# A nanobody against a Polymorphobacter monooxygenase, mutation by mutation

Let us begin with the surface our binder covers. It is a mostly helical patch on the antibiotic biosynthesis monooxygenase from Polymorphobacter, where small alanines sit among larger hydrophobic side chains and a few polar and charged ones. All the structures and binding effects we will discuss are computed, and none is measured.

Here is the target: MIIIIARAEVDPEALEIVEAAMAKMMRATWEEPGCISYSMAVEDRERGIISVVERWEDEAAIKRHFAMPHMAIFNAAVAGHGRSMDAKMYDAANERALPA

And here is the starting nanobody: EVQLVESGGGQVETGGSLRLSCQASGSISGIYLMAWFRQRPGKEREFVATISMIEDTTTYGSSVKGRFTISRDNAKSTVYLQMNSLKPEDTAVYYCYANMPYSQSWGQGTQVTVSS

Folding the sequences together gives this model.
Amino acid sequence: MIIIIARAEVDPEALEIVEAAMAKMMRATWEEPGCISYSMAVEDRERGIISVVERWEDEAAIKRHFAMPHMAIFNAAVAGHGRSMDAKMYDAANERALPA
Amino acid sequence: EVQLVESGGGQVETGGSLRLSCQASGSISGIYLMAWFRQRPGKEREFVATISMIEDTTTYGSSVKGRFTISRDNAKSTVYLQMNSLKPEDTAVYYCYANMPYSQSWGQGTQVTVSS
Repeated sequence: MIIIIARAEVDPEALEIVEAAMAKMMRATWEEPGCISYSMAVEDRERGIISVVERWEDEAAIKRHFAMPHMAIFNAAVAGHGRSMDAKMYDAANERALPA
Repeated sequence: EVQLVESGGGQVETGGSLRLSCQASGSISGIYLMAWFRQRPGKEREFVATISMIEDTTTYGSSVKGRFTISRDNAKSTVYLQMNSLKPEDTAVYYCYANMPYSQSWGQGTQVTVSS
């Protein structure tokens, strides 16, 4: 399993547009083979901070995700509103319950 | 880095045809998807067509489906948009788009004008 953790900064004045695009992107991504979970949410509205957490079965699923038409549609909808992004990918194994 | 150069825009009569070209330079093997978008006068940029560089699957916007065809020529590092049965509503600046991991590229656009 692969986990992606990302944090993006966008223009706060564009959040209405960005949130609408995020909702459409998430709904389309949830239907992709190999998508375990996919979440984008506003962490801080005043600063325009978006928190992103993704879980994928394998790297092949992530490569297919980059080739999906909703990826292009999302990027076009938010073009010019992004300030920065940091994204990291982690190999994850041995999922377990929280400690008692 | 990937750079995109569009060509093939121009003026054409209603019912006519036009073929747009988008030549990619740089690391074409890093591109997962190429697409065409357009911006009609006074409107936001809208999706026209995509082609997956992995599986060659194609997708079209509802307003162009059945009239437009996206294709590629890997030997020339070029993606095409064949536009048939053109309508005045198709008048727009057409943009080429490429998606890579964590980045994207846009062309400068090419004008298509469909006269009645």

Numbering runs sequentially along each chain rather than following an antibody scheme. At the outset, the nanobody's binding loops, CDR1, CDR2 and CDR3, lie along the target from Lys63 to Asn75, while its framework covers target Ala72, Ile73 and Ala76. We compare each variant with the parent sequence, meaning the best design up to that point.

## p.Leu33Gly and p.Ser52Lys

The model's output for p.Leu33Gly in CDR1 with p.Ser52Lys in CDR2 is severely impaired binding. In the parent, binder Leu33 rests on target Ala67 and Met68, while binder Ser52 only grazes that alanine. The variant cannot be placed reliably on the target, so we have no new contacts to read and cannot divide the blame. We keep the parent.

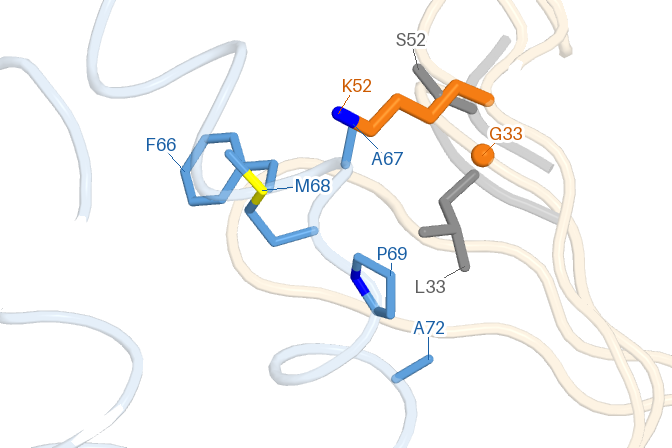
Binder mutations p.Leu33Gly and p.Ser52Lys, with old side chains in gray, new ones in orange, and target residues including Ala67 and Met68 in blue. Dashes in these pictures mark polar contacts in a single prediction; a bond that most other predictions lack is treated as absent in the text.

## p.Tyr102Met

If we introduce p.Tyr102Met in CDR3, we see roughly steady predicted binding. The tyrosine leans on target Phe66, whereas methionine finds no lasting partner. That aromatic contact seems to be worth little in this setting, but with nothing gained, the tyrosine stays.

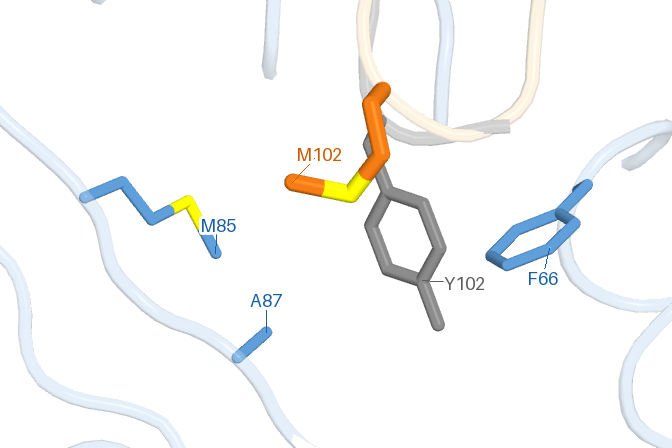
Binder mutation p.Tyr102Met with target Phe66, Met85 and Ala87.

## p.Leu33Ile

In silico, the p.Leu33Ile variant's affinity declines relative to the parent sequence. Isoleucine keeps target Ala67 but trades Met68 for Ala72. Elsewhere, binder Tyr102 reaches target Ala87, while binder Phe37 and Tyr97 lose their packing against target Ile73 and Asn75, respectively. Branching next to the backbone may shift how the nanobody sits, and we leave this one behind.

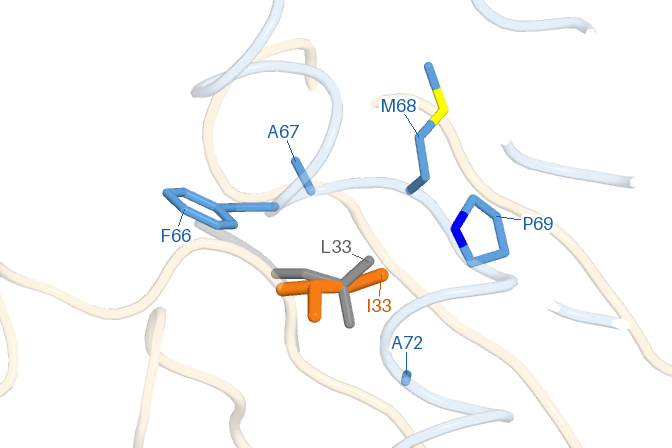
Binder mutation p.Leu33Ile near target Ala67, Met68 and Ala72.

## p.Gln104Pro

When p.Gln104Pro is applied in CDR3, binding is expected to strengthen. Glutamine both touches target Asn75 and hydrogen-bonds to it, and proline keeps only the touch. The contacts alone do not explain the gain, though proline restricts the backbone and may hold the loop in a useful shape. This variant becomes the parent sequence.

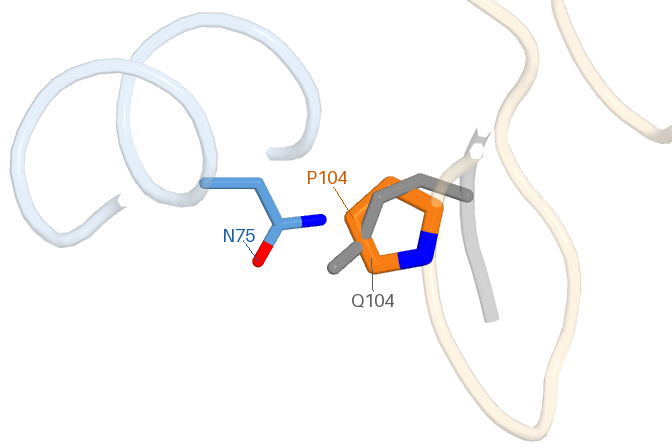
Binder mutation p.Gln104Pro beside target Asn75.

## p.Tyr32Leu

According to the prediction, p.Tyr32Leu in CDR1 makes the binder worse at holding the target. Both side chains meet target Lys63, Phe66 and Ala67, and binder Ile54 even picks up contact with that lysine. Perhaps a broad, flat ring covers this surface better than a branched chain can. We keep the tyrosine.

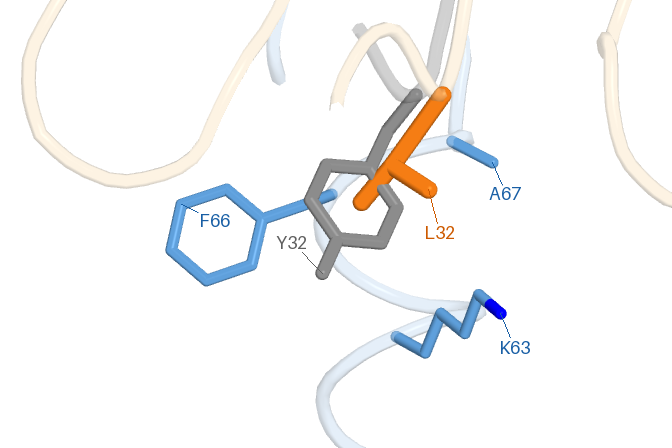
Binder mutation p.Tyr32Leu with target Lys63, Phe66 and Ala67.

## p.Thr50Tyr

With p.Thr50Tyr in CDR2, the binder is predicted to grip the target worse. Threonine touches only target Pro69. Tyrosine adds target Ala67 and Met68, including a hydrogen bond to the Ala67 backbone. However, binder Leu33 moves from target Met68 to Ala72, and binder Pro104 leaves target Asn75. The large ring apparently makes its contacts at its neighbors' expense, so threonine stays.

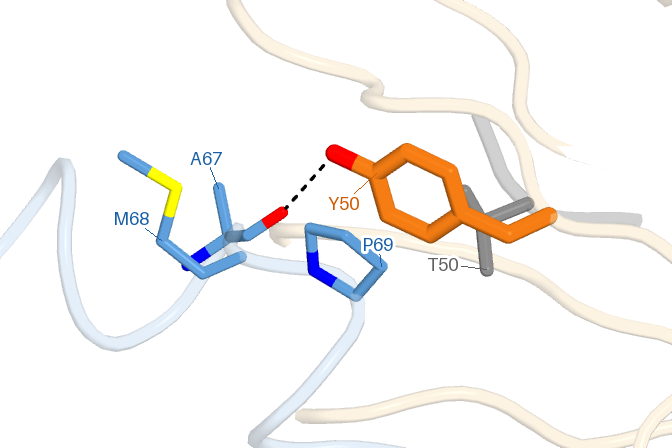
Binder mutation p.Thr50Tyr with target Ala67, Met68 and Pro69.

## p.Asn99Asp

For p.Asn99Asp in CDR3, the model returns impaired binding. Asparagine hydrogen-bonds to target Asn75 and to the backbone of target Phe66. Aspartate keeps only the Asn75 bond, and a new contact between binder Tyr102 and target Met85 does not compensate. An amide can donate a hydrogen bond to a backbone carbonyl and a carboxylate cannot, which probably explains the loss. The parent stands.

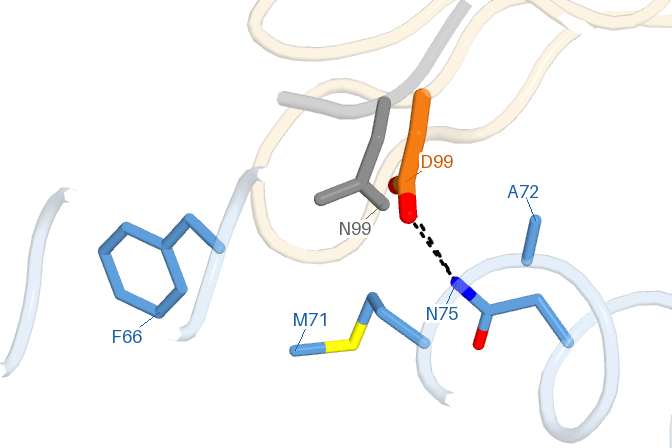
Binder mutation p.Asn99Asp among target Phe66, Met71, Ala72 and Asn75.

## p.Met53Phe

If we introduce p.Met53Phe in CDR2, computed binding holds about steady. Neither methionine nor phenylalanine makes a persistent contact with the target, so this exchange of hydrophobic side chains has little to act on directly. We continue with the same parent.

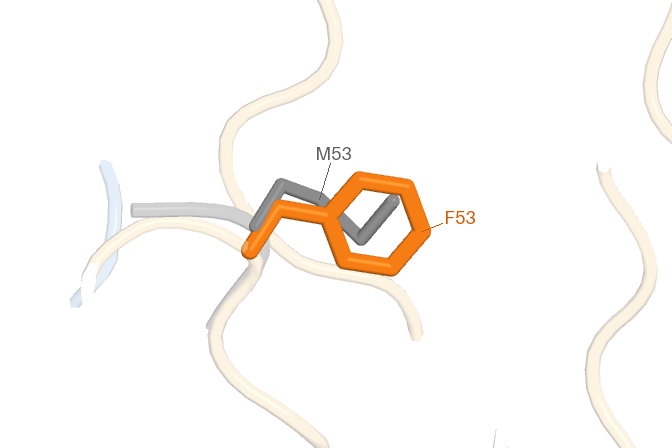
Binder mutation p.Met53Phe, with no target residue close enough to draw.

## p.Tyr32Phe

The computed affinity of the p.Tyr32Phe variant is on par with the parent sequence. Phenylalanine covers target Lys63, Phe66 and Ala67 just as tyrosine does. Set beside the leucine result, this suggests that the ring matters and the hydroxyl is dispensable. Tyrosine remains in place.

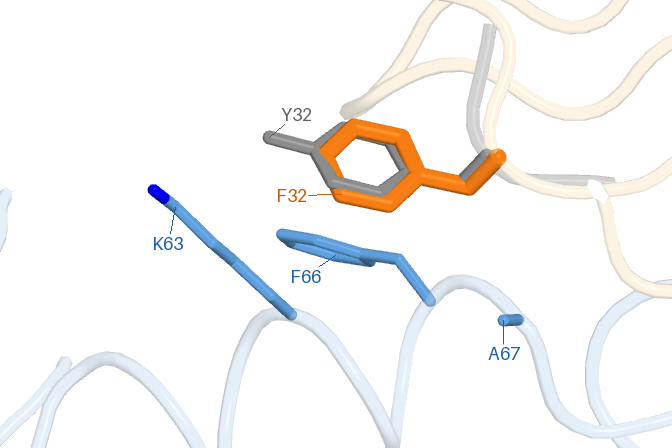
Binder mutation p.Tyr32Phe with target Lys63, Phe66 and Ala67.

## p.Ile54Trp

When we apply p.Ile54Trp in CDR2, the modelled hold on the target weakens. In this parent, isoleucine sits against target Ala67. Tryptophan gives that up and lies along target Lys63 and Arg64 instead. The indole may be too large to settle over the small alanine, and we do not carry it forward.

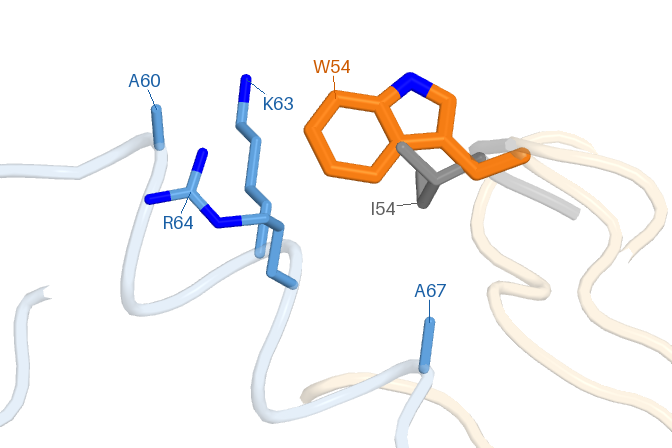
Binder mutation p.Ile54Trp with target Ala60, Lys63, Arg64 and Ala67.

## p.Leu33Ala and p.Pro101Ala

The prediction says that p.Leu33Ala in CDR1 and p.Pro101Ala in CDR3 together make the binder better at holding the target. Binder Ala33 keeps target Ala67 and releases Met68, while binder Ala101 touches target Phe66 as the proline did.

Now look further out. Binder Glu55 meets target Arg64, and binder Tyr102 gains contact with target Phe66 and a hydrogen bond to target Glu54, although binder Asn99 loses its bond to target Asn75. Smaller side chains may let the loops settle closer, but this variant cannot tell us which mutation deserves the credit. Both enter the parent sequence.

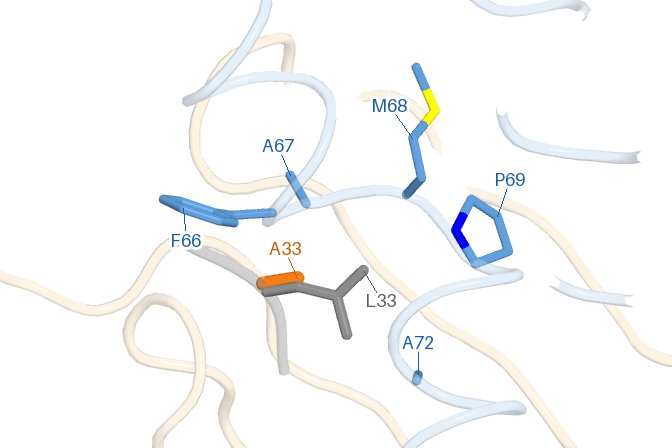
Binder mutation p.Leu33Ala near target Phe66, Ala67 and Met68.

## p.Met53Phe alongside Ala33 and Ala101

With p.Met53Phe on this new parent, the binder is predicted to grip the target better. Once again, neither side chain at this position stays in touch with the target, but the neighboring binder Ile54 gains target Arg64. The effect may therefore be indirect, through the shape of CDR2. Notice that a mutation that was neutral earlier helps once the background changes. We adopt it.

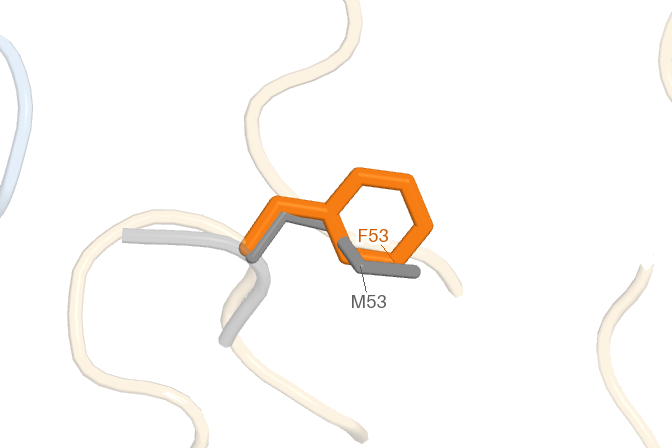
Binder mutation p.Met53Phe, with no target residue within drawing range.

## p.Glu55Ser

The model's output for p.Glu55Ser in CDR2 is impaired binding. Glutamate lies against target Arg64, whereas serine has no stable partner, and binder Ile54 loses the arginine too. Serine is both shorter and uncharged, so it plausibly gives up reach as well as electrostatic attraction. Glutamate stays.

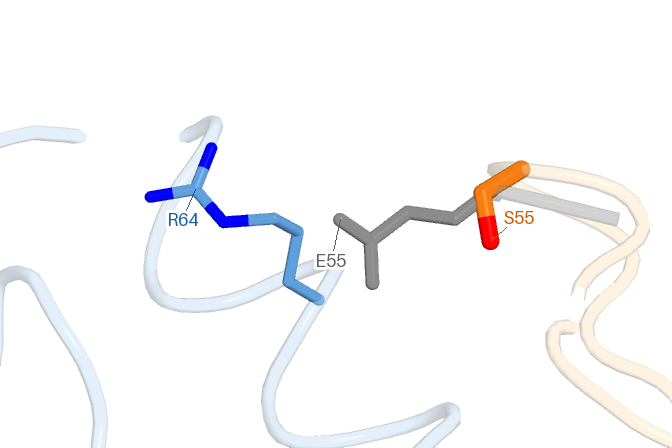
Binder mutation p.Glu55Ser near target Arg64.

## p.Ala101Ile

If we introduce p.Ala101Ile, we see much looser predicted binding. Isoleucine still touches target Phe66, and binder Asn99 regains its bond to target Asn75. But binder Tyr102 loses its bond to target Glu54, and binder Phe37 and Tyr97 no longer nestle against target Ile73 and Asn75, respectively. The extra bulk may act as a wedge that disturbs distant parts of the interface. We keep alanine.

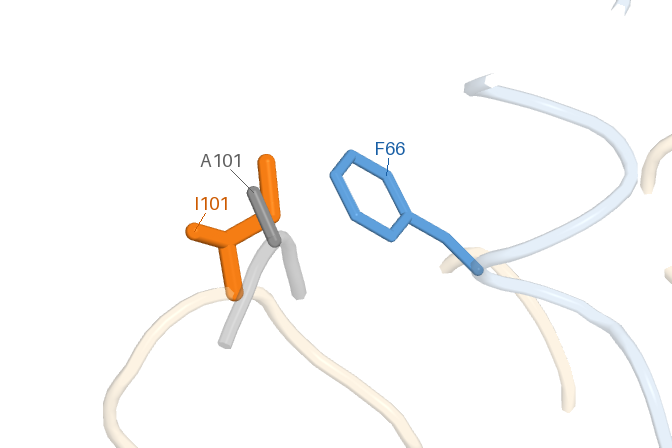
Binder mutation p.Ala101Ile beside target Phe66.

## p.Tyr32Ile and p.Ile54Leu

In silico, affinity with p.Tyr32Ile and p.Ile54Leu falls far below that of the parent sequence. Binder position 32 keeps target Phe66 and Ala67 but loses Lys63. Binder position 54 keeps target Lys63 and Arg64 but loses Ala67, and binder Glu55 parts from the arginine. This echoes the earlier losses of the ring and of the alanine contact, though we cannot separate the effects here. Neither mutation is kept.

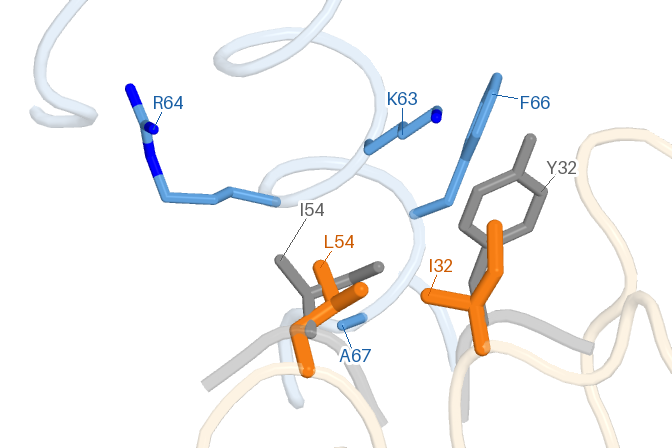
Binder mutations p.Tyr32Ile and p.Ile54Leu with target Lys63, Arg64, Phe66 and Ala67.

## p.Tyr97Val

When p.Tyr97Val is applied in CDR3, binding is expected to weaken. Tyrosine spans target Ala72 and Asn75 and hydrogen-bonds to the latter, while valine seems too short to hold either. Binder Asn99 picks up target Ala72, but binder Tyr102 loses target Met85 and its bond to target Glu54. The parent is unchanged.

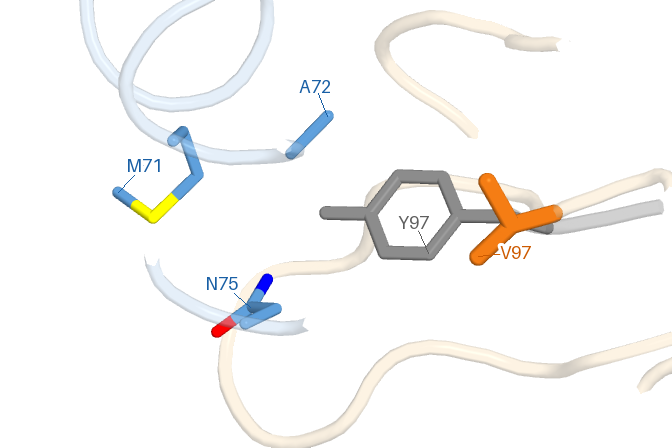
Binder mutation p.Tyr97Val with target Met71, Ala72 and Asn75.

## p.Ala33Gly

According to the prediction, p.Ala33Gly makes the binder worse at holding the target. Removing the methyl group removes the contact with target Ala67, and binder Tyr102 lets go of target Glu54, Phe66 and Met85. Glycine may leave a gap, loosen CDR1, or both. We retain alanine.

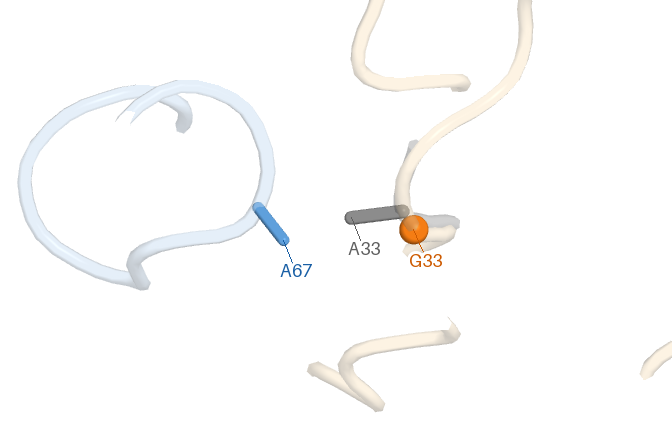
Binder mutation p.Ala33Gly near target Ala67.

## p.Glu55His

With p.Glu55His, the modelled grip on the target is far worse. Histidine touches target Arg64 as glutamate does, but binder Ile54 loses target Lys63 and Arg64. Simply reaching the arginine appears insufficient. Since serine and histidine both lack the negative charge, that charge probably matters, and we keep glutamate.

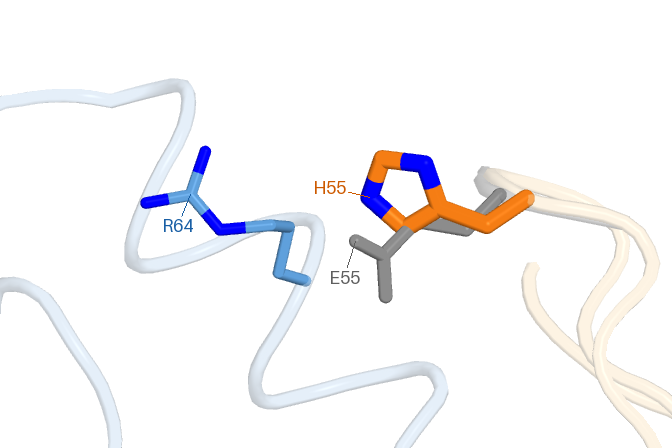
Binder mutation p.Glu55His beside target Arg64.

## p.Ala33Leu

For p.Ala33Leu, which restores the starting residue, the model returns impaired binding. Leucine extends beyond target Ala67 to Met68 and Pro69, and binder Asn99 recovers its bond to target Asn75. Yet binder Phe37 loses target Ile73, and binder Ile54 loses target Lys63 and Arg64. Leucine may prop the surfaces apart. This reversal isolates position 33 and supports a benefit from alanine itself, which stays.

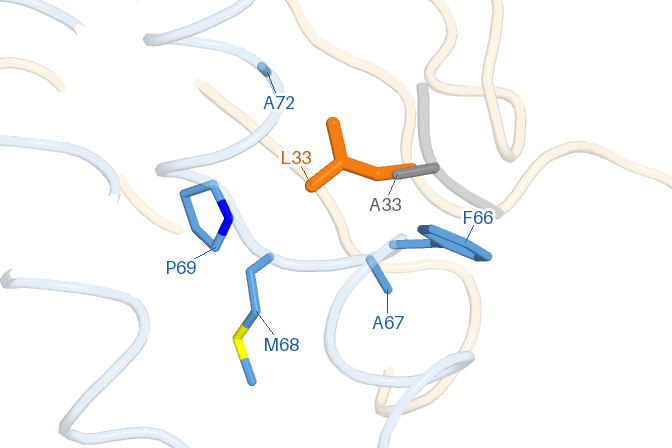
Binder mutation p.Ala33Leu near target Ala67, Met68 and Pro69.

## p.Leu33Ala, p.Met53Phe, p.Pro101Ala and p.Gln104Pro together

The best design overall carries these four mutations. It is predicted to bind far better than the starting nanobody, and its interface is modelled with confidence.

Here is its sequence: EVQLVESGGGQVETGGSLRLSCQASGSISGIYAMAWFRQRPGKEREFVATISFIEDTTTYGSSVKGRFTISRDNAKSTVYLQMNSLKPEDTAVYYCYANMAYSPSWGQGTQVTVSS

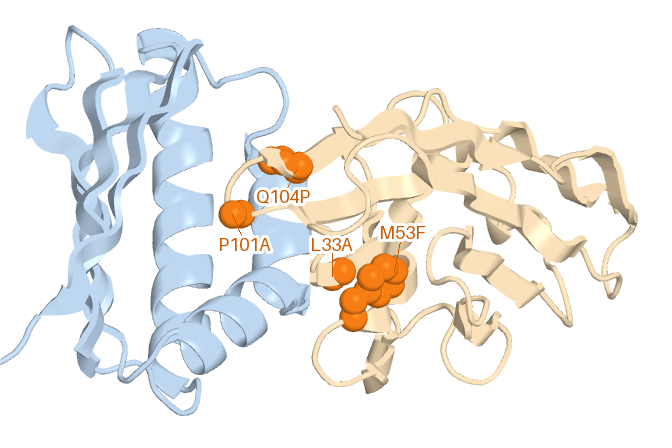
The whole final complex, with the target in pale blue, the binder in pale orange, and side chains that differ from the start as orange spheres.

So what does this target want? Around target Phe66 and Ala67, the predictions favor an aromatic ring at binder position 32, alanines at 33 and 101, and an asparagine at 99 to bond with the target backbone. Toward target Lys63 and Arg64, they favor binder Ile54, which also covers target Ala67, and the negatively charged binder Glu55. Binder Phe53 helps once the alanines are present, apparently indirectly.

At target Asn75, the predictions favor binder Tyr97 and Pro104. Binder Tyr102 ends up bonded to target Glu54 amid hydrophobic neighbors. The aromatic framework residues Phe37, Phe47 and Trp106 cover target Ala72, Ile73 and Ala76, although no variant tests them.

The predictions argue against glycine at binder position 33, against losing the ring at 32 or 97, the amide at 99 or the charge at 55, and against added bulk at 33, 50, 54 or 101. On this surface, a larger side chain can gain contacts of its own while costing the binder contacts elsewhere, so the favored residue is often the one that leaves room for its neighbors.